Student: The target is an exported protein from Halobacteriovorax, possibly just one domain: MKTLIAFLLMSSSFAGLTGKWSAGGFFDYNNRSGECKEIFMQIKQTDKKLYILDGGYICSDIQASYPPSSFNIVDGALYYFGEKVGEVTENEINLNYENGVYGLSLKKIGTELIYKESWDDGEDYLLIEGKLNLLL

The starting binder is a nanobody, numbered sequentially like the target: EVQLVESGGGLVKPGGSLRLSCAASGFTVSKNSMFWFRQAPGKEREFVSAILSFGMIIYADSVKGRFTISRDNAKNSLYLQMNSLRAEDTAVYYCVTLITTGGTNTYYWGQGTLVTVSS

The predicted pose of the binder on its target:
Amino acid sequence: MKTLIAFLLMSSSFAGLTGKWSAGGFFDYNNRSGECKEIFMQIKQTDKKLYILDGGYICSDIQASYPPSSFNIVDGALYYFGEKVGEVTENEINLNYENGVYGLSLKKIGTELIYKESWDDGEDYLLIEGKLNLLL
Amino acid sequence: EVQLVESGGGLVKPGGSLRLSCAASGFTVSKNSMFWFRQAPGKEREFVSAILSFGMIIYADSVKGRFTISRDNAKNSLYLQMNSLRAEDTAVYYCVTLITTGGTNTYYWGQGTLVTVSS
């Protein structure tokens, strides 16, 4: 069942985190929390490149969007404009920016993508999280 | 020396538009997260919008669809296009950056530019 679905969706032997992913989620900001109406990522992954084709979220206090962007993959490391910004496998992406103040973790488990995004500057902490579903 | 100089504030009627500019020096705008914050008299400062160093764009819900953040890497500048202005947008607007080199995380603030929305 799962193998047949993956074959129909991807047509290749290696898919990585490629897909259109969406669900609701939640945010925490210090001592306040709320709902995210939508967390959305469109990813294309090859053995040499990772593309974020579209992405963003709509939460009760905040909205965000990604412009289209790409990363080079070299031995599992992700590079953005020549700087190493994280790691990638066929099931996981981890990005760190701003000397660790910003983190993004994407982990694929079956047909779900576990989304965790954080901003932690030592005084304020923001966490956005959700379990995103693969869309057809 | 990190410096941020805002300009473009002024008096505008409700429904009008203004474009704020922030000239940056001492660091590269395209390599650092850039923010707009505002503070109305007697209120706490409020997040408005950001472009993070890796290109993610964030808006407070109160300004989404009306304000557009952008940067010009060649001019090392940050902008805020403000449309459909409302009385509650009246505030001093600050350009802010986070600098993380040298092992510490330091926010630098401009001196601000006043936006007044009034009939």

Where do they meet?

Tutor: The binder's CDR2 pairs with a target strand at Gln63 and Ser65 and lies against target Tyr66, Tyr97 and Tyr102. CDR1 and CDR3 reach target Glu98 and Trp119, and CDR3 also meets Asp121. All structures and outcomes here are computed, not measured.

Student: Call the best binder so far the template. Do tyrosines in place of its Phe35 and Phe54 make it less effective?

Tutor: Yes, far less, by prediction. Phe35 rests on target Trp119, and Phe54 among the target's tyrosines. Added hydroxyls may suit these spots poorly, but the mutant has no reliable pose to show why.

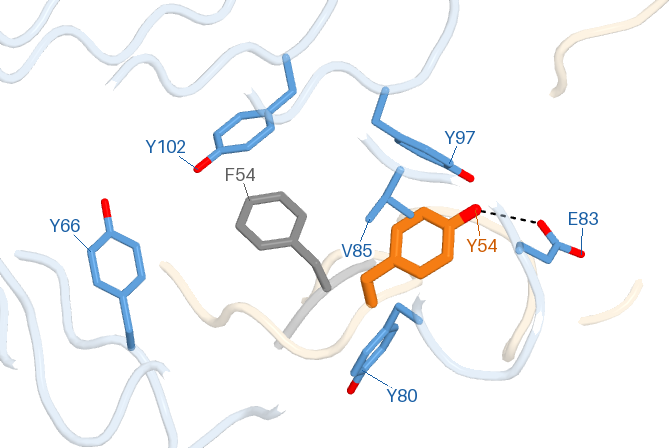
Tyrosine (orange) in place of Phe54 (gray), with target residues (blue) including Tyr66, Tyr97 and Tyr102. Only one of the repeated predictions is pictured each time, with dashes for its possible hydrogen bonds; the description keeps to bonds found in a majority of the models.

Student: With tryptophan in place of Leu52 and methionine in place of Gly55, does it hold on as well?

Tutor: No, its predicted hold is weaker. In CDR2, Trp52 keeps leucine's partners, target Tyr102 and Trp119, while Met55 only grazes the target. Binder Lys31 even gains a salt bridge to target Glu83, so the contacts leave the decline unexplained.

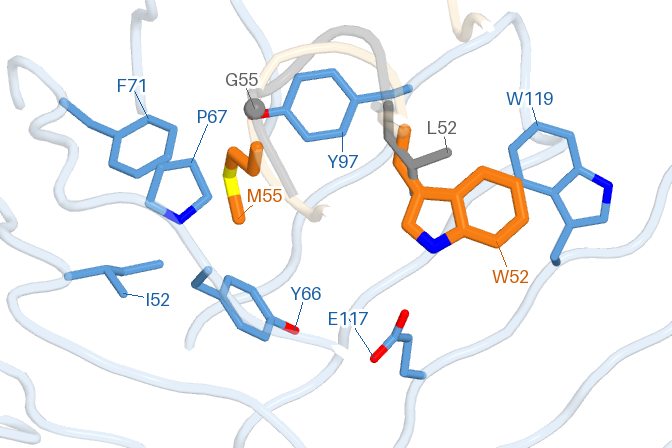
Tryptophan in place of Leu52 and methionine in place of Gly55, with target Pro67 and Trp119.

Student: Would tyrosine in place of Asn32, with arginine in place of Met56, be preferred?

Tutor: No, the template is expected to bind far better. Asn32 in CDR1 only brushes the target, while Met56 in CDR2 lies against target Tyr57, Tyr66 and Glu117. Burying a charge there could be costly, but the mutant's placement is uncertain and either change may be responsible.

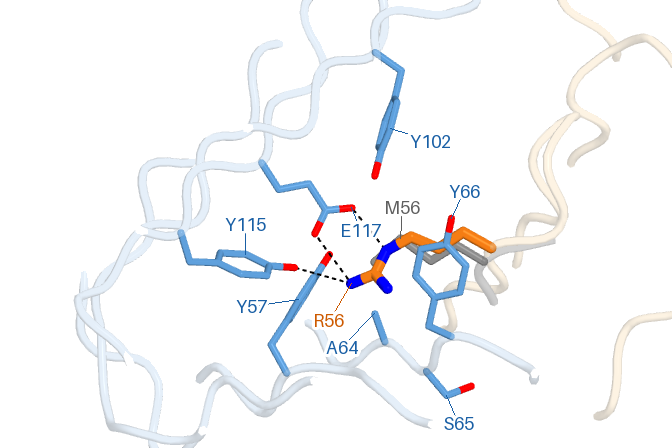
Arginine in place of Met56, with target Tyr57, Tyr66 and Glu117.

Student: Does tyrosine in place of Leu52, with phenylalanine in place of Ile58, outperform the template?

Tutor: No, it is predicted to underperform badly, with no dependable pose. Leu52 sits against target rings, and Ile58 against target Ile62 and Ala64. Larger side chains may crowd this face of CDR2.

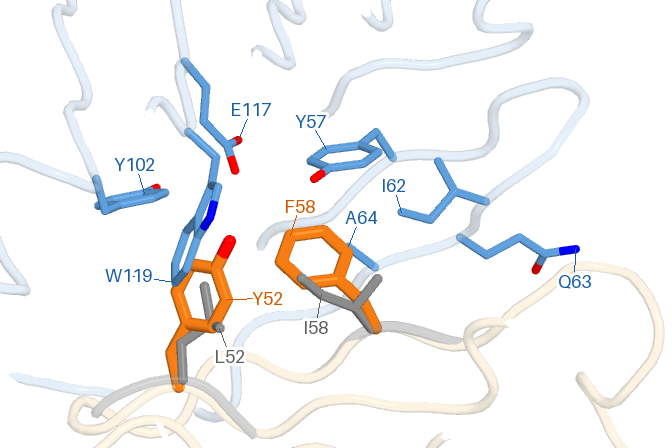
Tyrosine in place of Leu52 and phenylalanine in place of Ile58, overlaid on the template's pose, with target Ile62, Ala64 and Trp119.

Student: Does glutamate in place of Lys31 make the binder less effective?

Tutor: Yes, predicted binding drops. Neither residue makes steady contact from this CDR1 position. The site is acidic, so longer-range repulsion is a plausible cause.

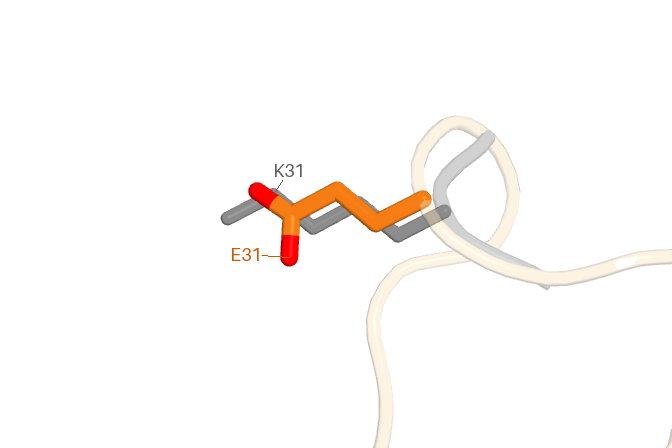
Glutamate in place of Lys31, with no target residue near enough to draw.

Student: With leucine in place of Phe35 and tryptophan in place of Tyr107, does it hold on as well?

Tutor: No, the modelled hold is much weaker, and the pose unresolved. Both original residues meet target Trp119, and Tyr107 in CDR3 also hydrogen-bonds to target Asp121. Reshaping both probably disturbs that patch.

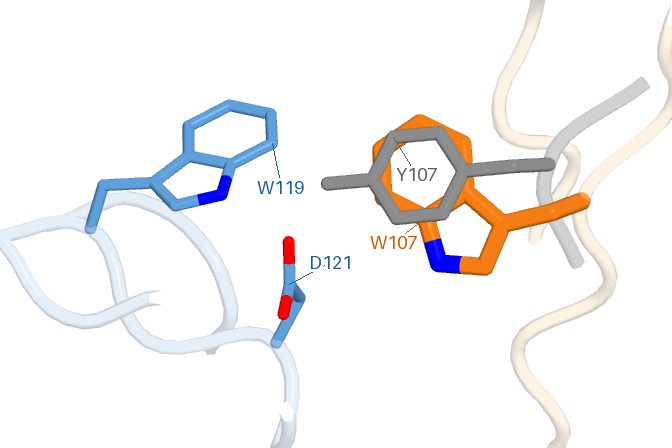
Tryptophan in place of Tyr107, with target Trp119 and Asp121.

Student: Would asparagine in place of Ser53, with phenylalanine in place of Tyr107, be preferred?

Tutor: No, the predictions strongly prefer the template. Ser53 in CDR2 hydrogen-bonds to target Glu98, and Tyr107 to target Trp119 and Asp121. Asparagine is bulkier and phenylalanine lacks the hydroxyl, but without a trustworthy pose either explanation is a guess.

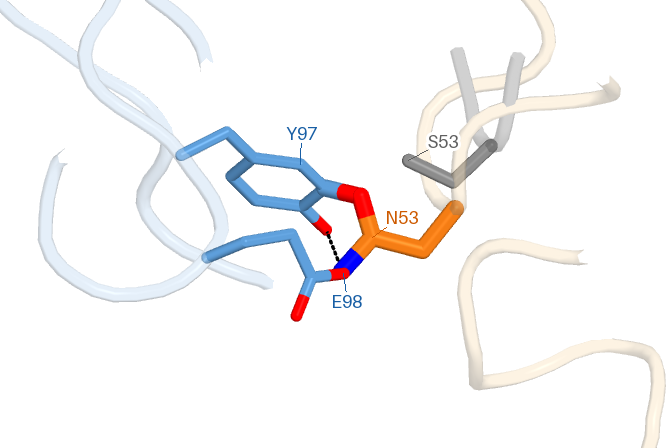
Asparagine in place of Ser53, with target Tyr97 and Glu98.

Student: Does isoleucine in place of Phe54 outperform the template?

Tutor: Yes, it does in the predictions, and becomes the template. Phenylalanine touches target Tyr66, Tyr97 and Tyr102. Isoleucine reaches target Phe71 and Leu95, keeping Tyr102 and the backbone hydrogen bond to Tyr80. A compact, branched side chain seems to fit this hydrophobic pocket better.

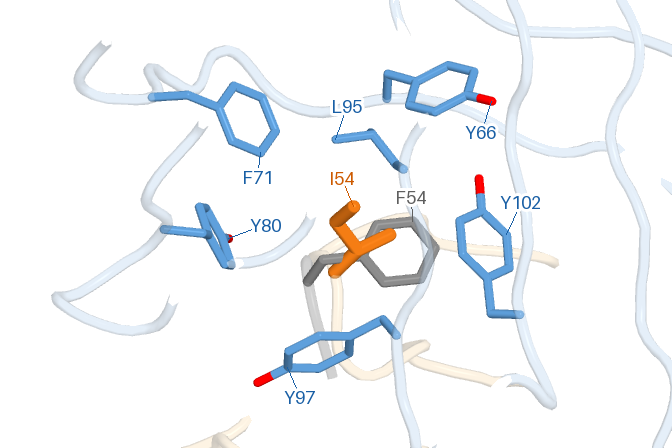
Isoleucine in place of Phe54, with target Phe71, Tyr80, Leu95 and Tyr102.

Student: Does histidine in place of Ser33 make the binder less effective?

Tutor: Yes, computed binding falls sharply, and no clear pose emerges. Ser33 in CDR1 hydrogen-bonds to target Glu98 through backbone and side chain, and touches target Trp119. There is probably no room for a ring.

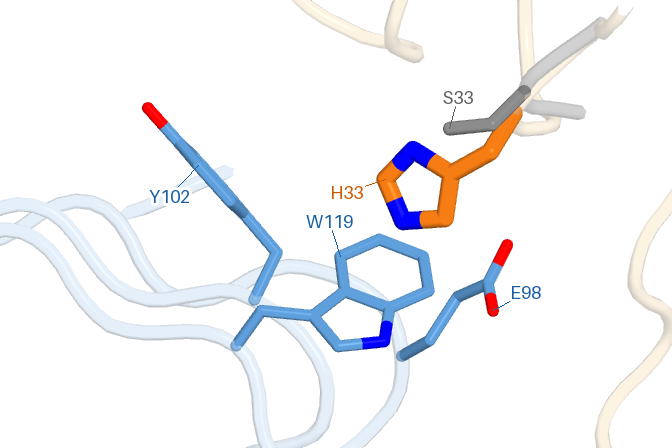
Histidine in place of Ser33, with target Glu98, Tyr102 and Trp119.

Student: With valine in place of Ser53 and isoleucine in place of Met56, does it hold on as well?

Tutor: Yes, even better by prediction, so both join the template. Val53 gives up serine's hydrogen bond but stays against target Tyr97 and Glu98. Ile56 keeps target Tyr66 and trades Tyr57, Ala64 and Glu117 for Tyr102. Snugger packing against the tyrosines may outweigh the lost bond, though neither change can be credited alone.

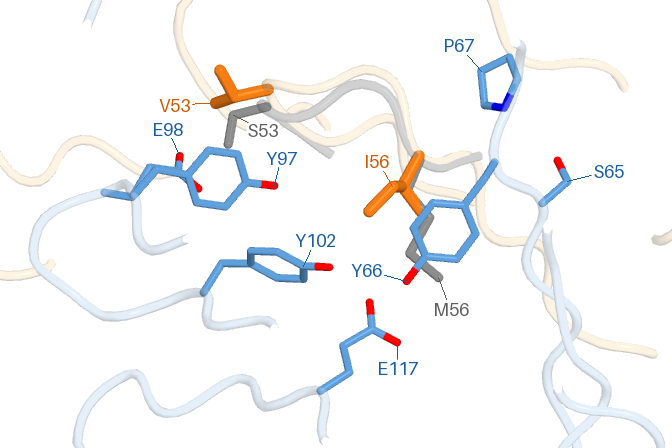
Valine in place of Ser53 and isoleucine in place of Met56, with target Tyr66, Tyr97, Glu98 and Tyr102.

Student: Would methionine in place of Ile56, with leucine in place of Ile58, be preferred?

Tutor: No, the template is expected to bind better. Met56 returns to target Tyr57 and Glu117 and leaves Tyr102, while Leu58 retains target Ile62 and Ala64. This fits a preference for isoleucine at 56, though leucine's shape could also matter.

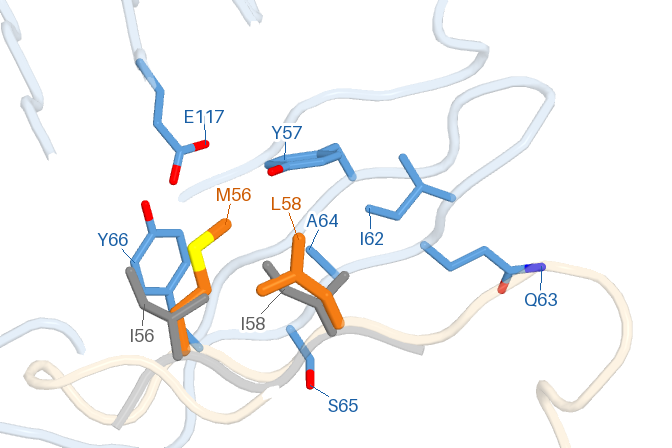
Methionine in place of Ile56 and leucine in place of Ile58, with target Tyr57, Ile62, Ala64 and Tyr66.

Student: Does arginine in place of Leu52 outperform the template?

Tutor: No, it falls far short in predicted binding. Arginine keeps leucine's contact with target Tyr102 and adds Trp119, but presumably pays for burying its charge. Touching more need not help.

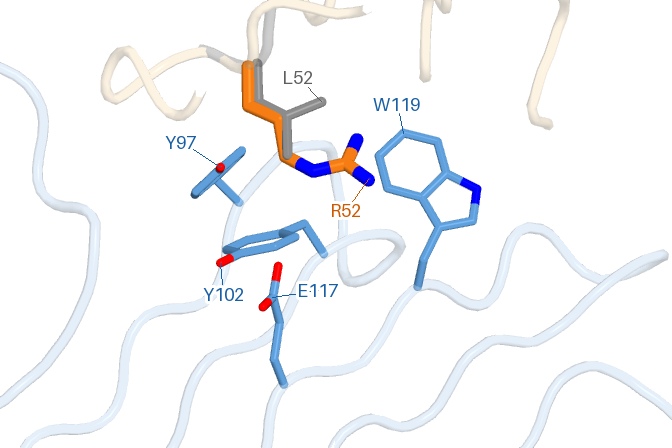
Arginine in place of Leu52, with target Tyr102, Glu117 and Trp119.

Student: Do tyrosine in place of Ile54 and serine in place of Ile58 make the binder less effective?

Tutor: Yes, much less, as modelled, and its position is uncertain. Ile54 nestles among target Phe71, Tyr80 and Tyr97, where tyrosine may be too large. Serine would likely forfeit Ile58's hydrophobic contact with target Ile62 and Ala64.

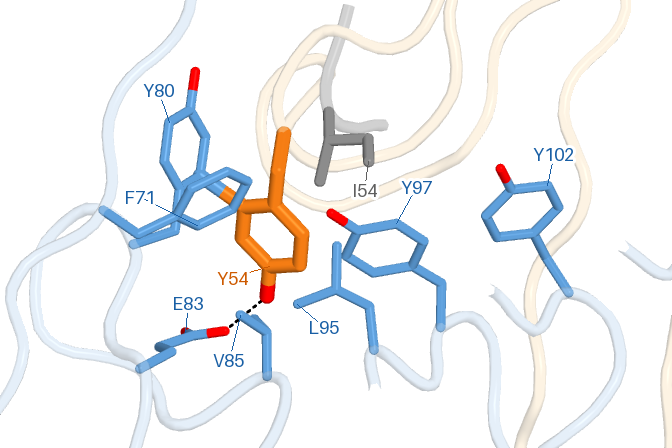
Tyrosine in place of Ile54, with target Phe71, Tyr80 and Tyr97.

Student: With leucine in place of Ile57 and arginine in place of Tyr107, does it hold on as well?

Tutor: Yes, the predicted hold improves, and both enter the template. Leu57 preserves the backbone pairing with target Ser65. Arg107 exchanges tyrosine's hydrogen bonds for salt bridges to target Asp121 and Asp124, and touches Glu123. Matching that acidic loop is the likelier cause, although the changes come together.

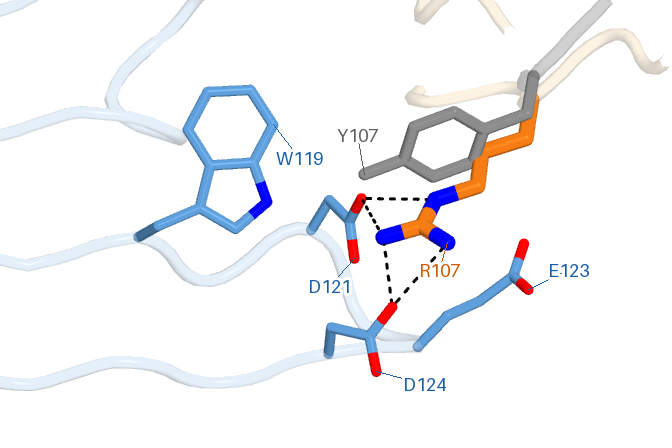
Arginine in place of Tyr107, with target Asp121, Glu123 and Asp124.

Student: Does tyrosine in place of Phe35, with phenylalanine in place of Tyr59, outperform the template?

Tutor: No, it is predicted to underperform. Phe59 keeps the backbone bond to target Gln63, and Tyr35 adds a hydrogen bond to target Asp121. However, binder Ser33 and Leu98 lose touch with target Trp119, which may cost more than the new bond gains.

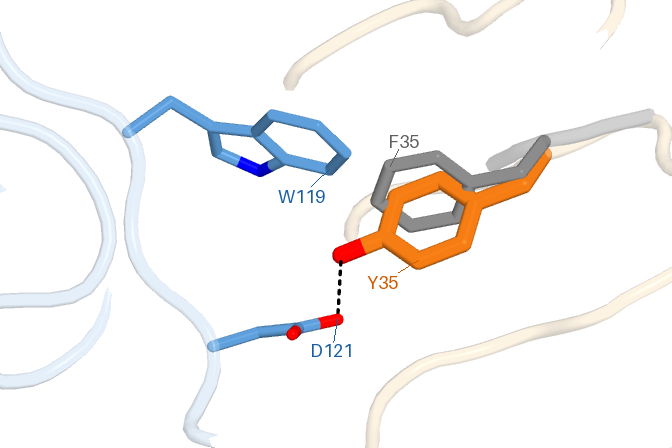
Tyrosine in place of Phe35, with target Trp119 and Asp121.

Student: Which design is best overall?

Tutor: The one carrying Val53, Ile54, Ile56, Leu57 and Arg107, predicted to bind far better than the start, with a confidently modelled interface: EVQLVESGGGLVKPGGSLRLSCAASGFTVSKNSMFWFRQAPGKEREFVSAILVIGILIYADSVKGRFTISRDNAKNSLYLQMNSLRAEDTAVYYCVTLITTGGTNTRYWGQGTLVTVSS

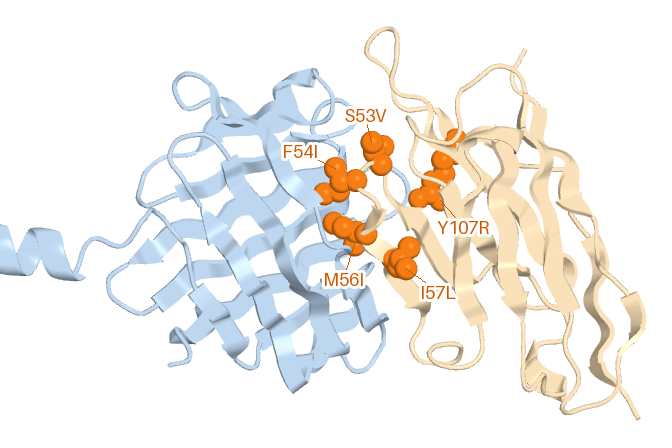
The final complex, with the target pale blue, the binder pale orange and the changed side chains as orange spheres.

Student: What does this target want from a binder?

Tutor: The predictions favor compact hydrophobic side chains at binder positions 52, 53, 54 and 56 against the target's aromatic patch, with Ile58 over target Ile62 and Ala64, and backbone pairing through 57 and 59. They favor keeping small Ser33 by target Glu98 and Phe35 on target Trp119, and probably a positive charge at 107 facing the acidic loop.

They disfavor histidine at 33, arginine at 52 and glutamate at 31. Larger rings on CDR2's contact face and tyrosine at 35 also look unfavorable, though that evidence comes mostly from paired changes.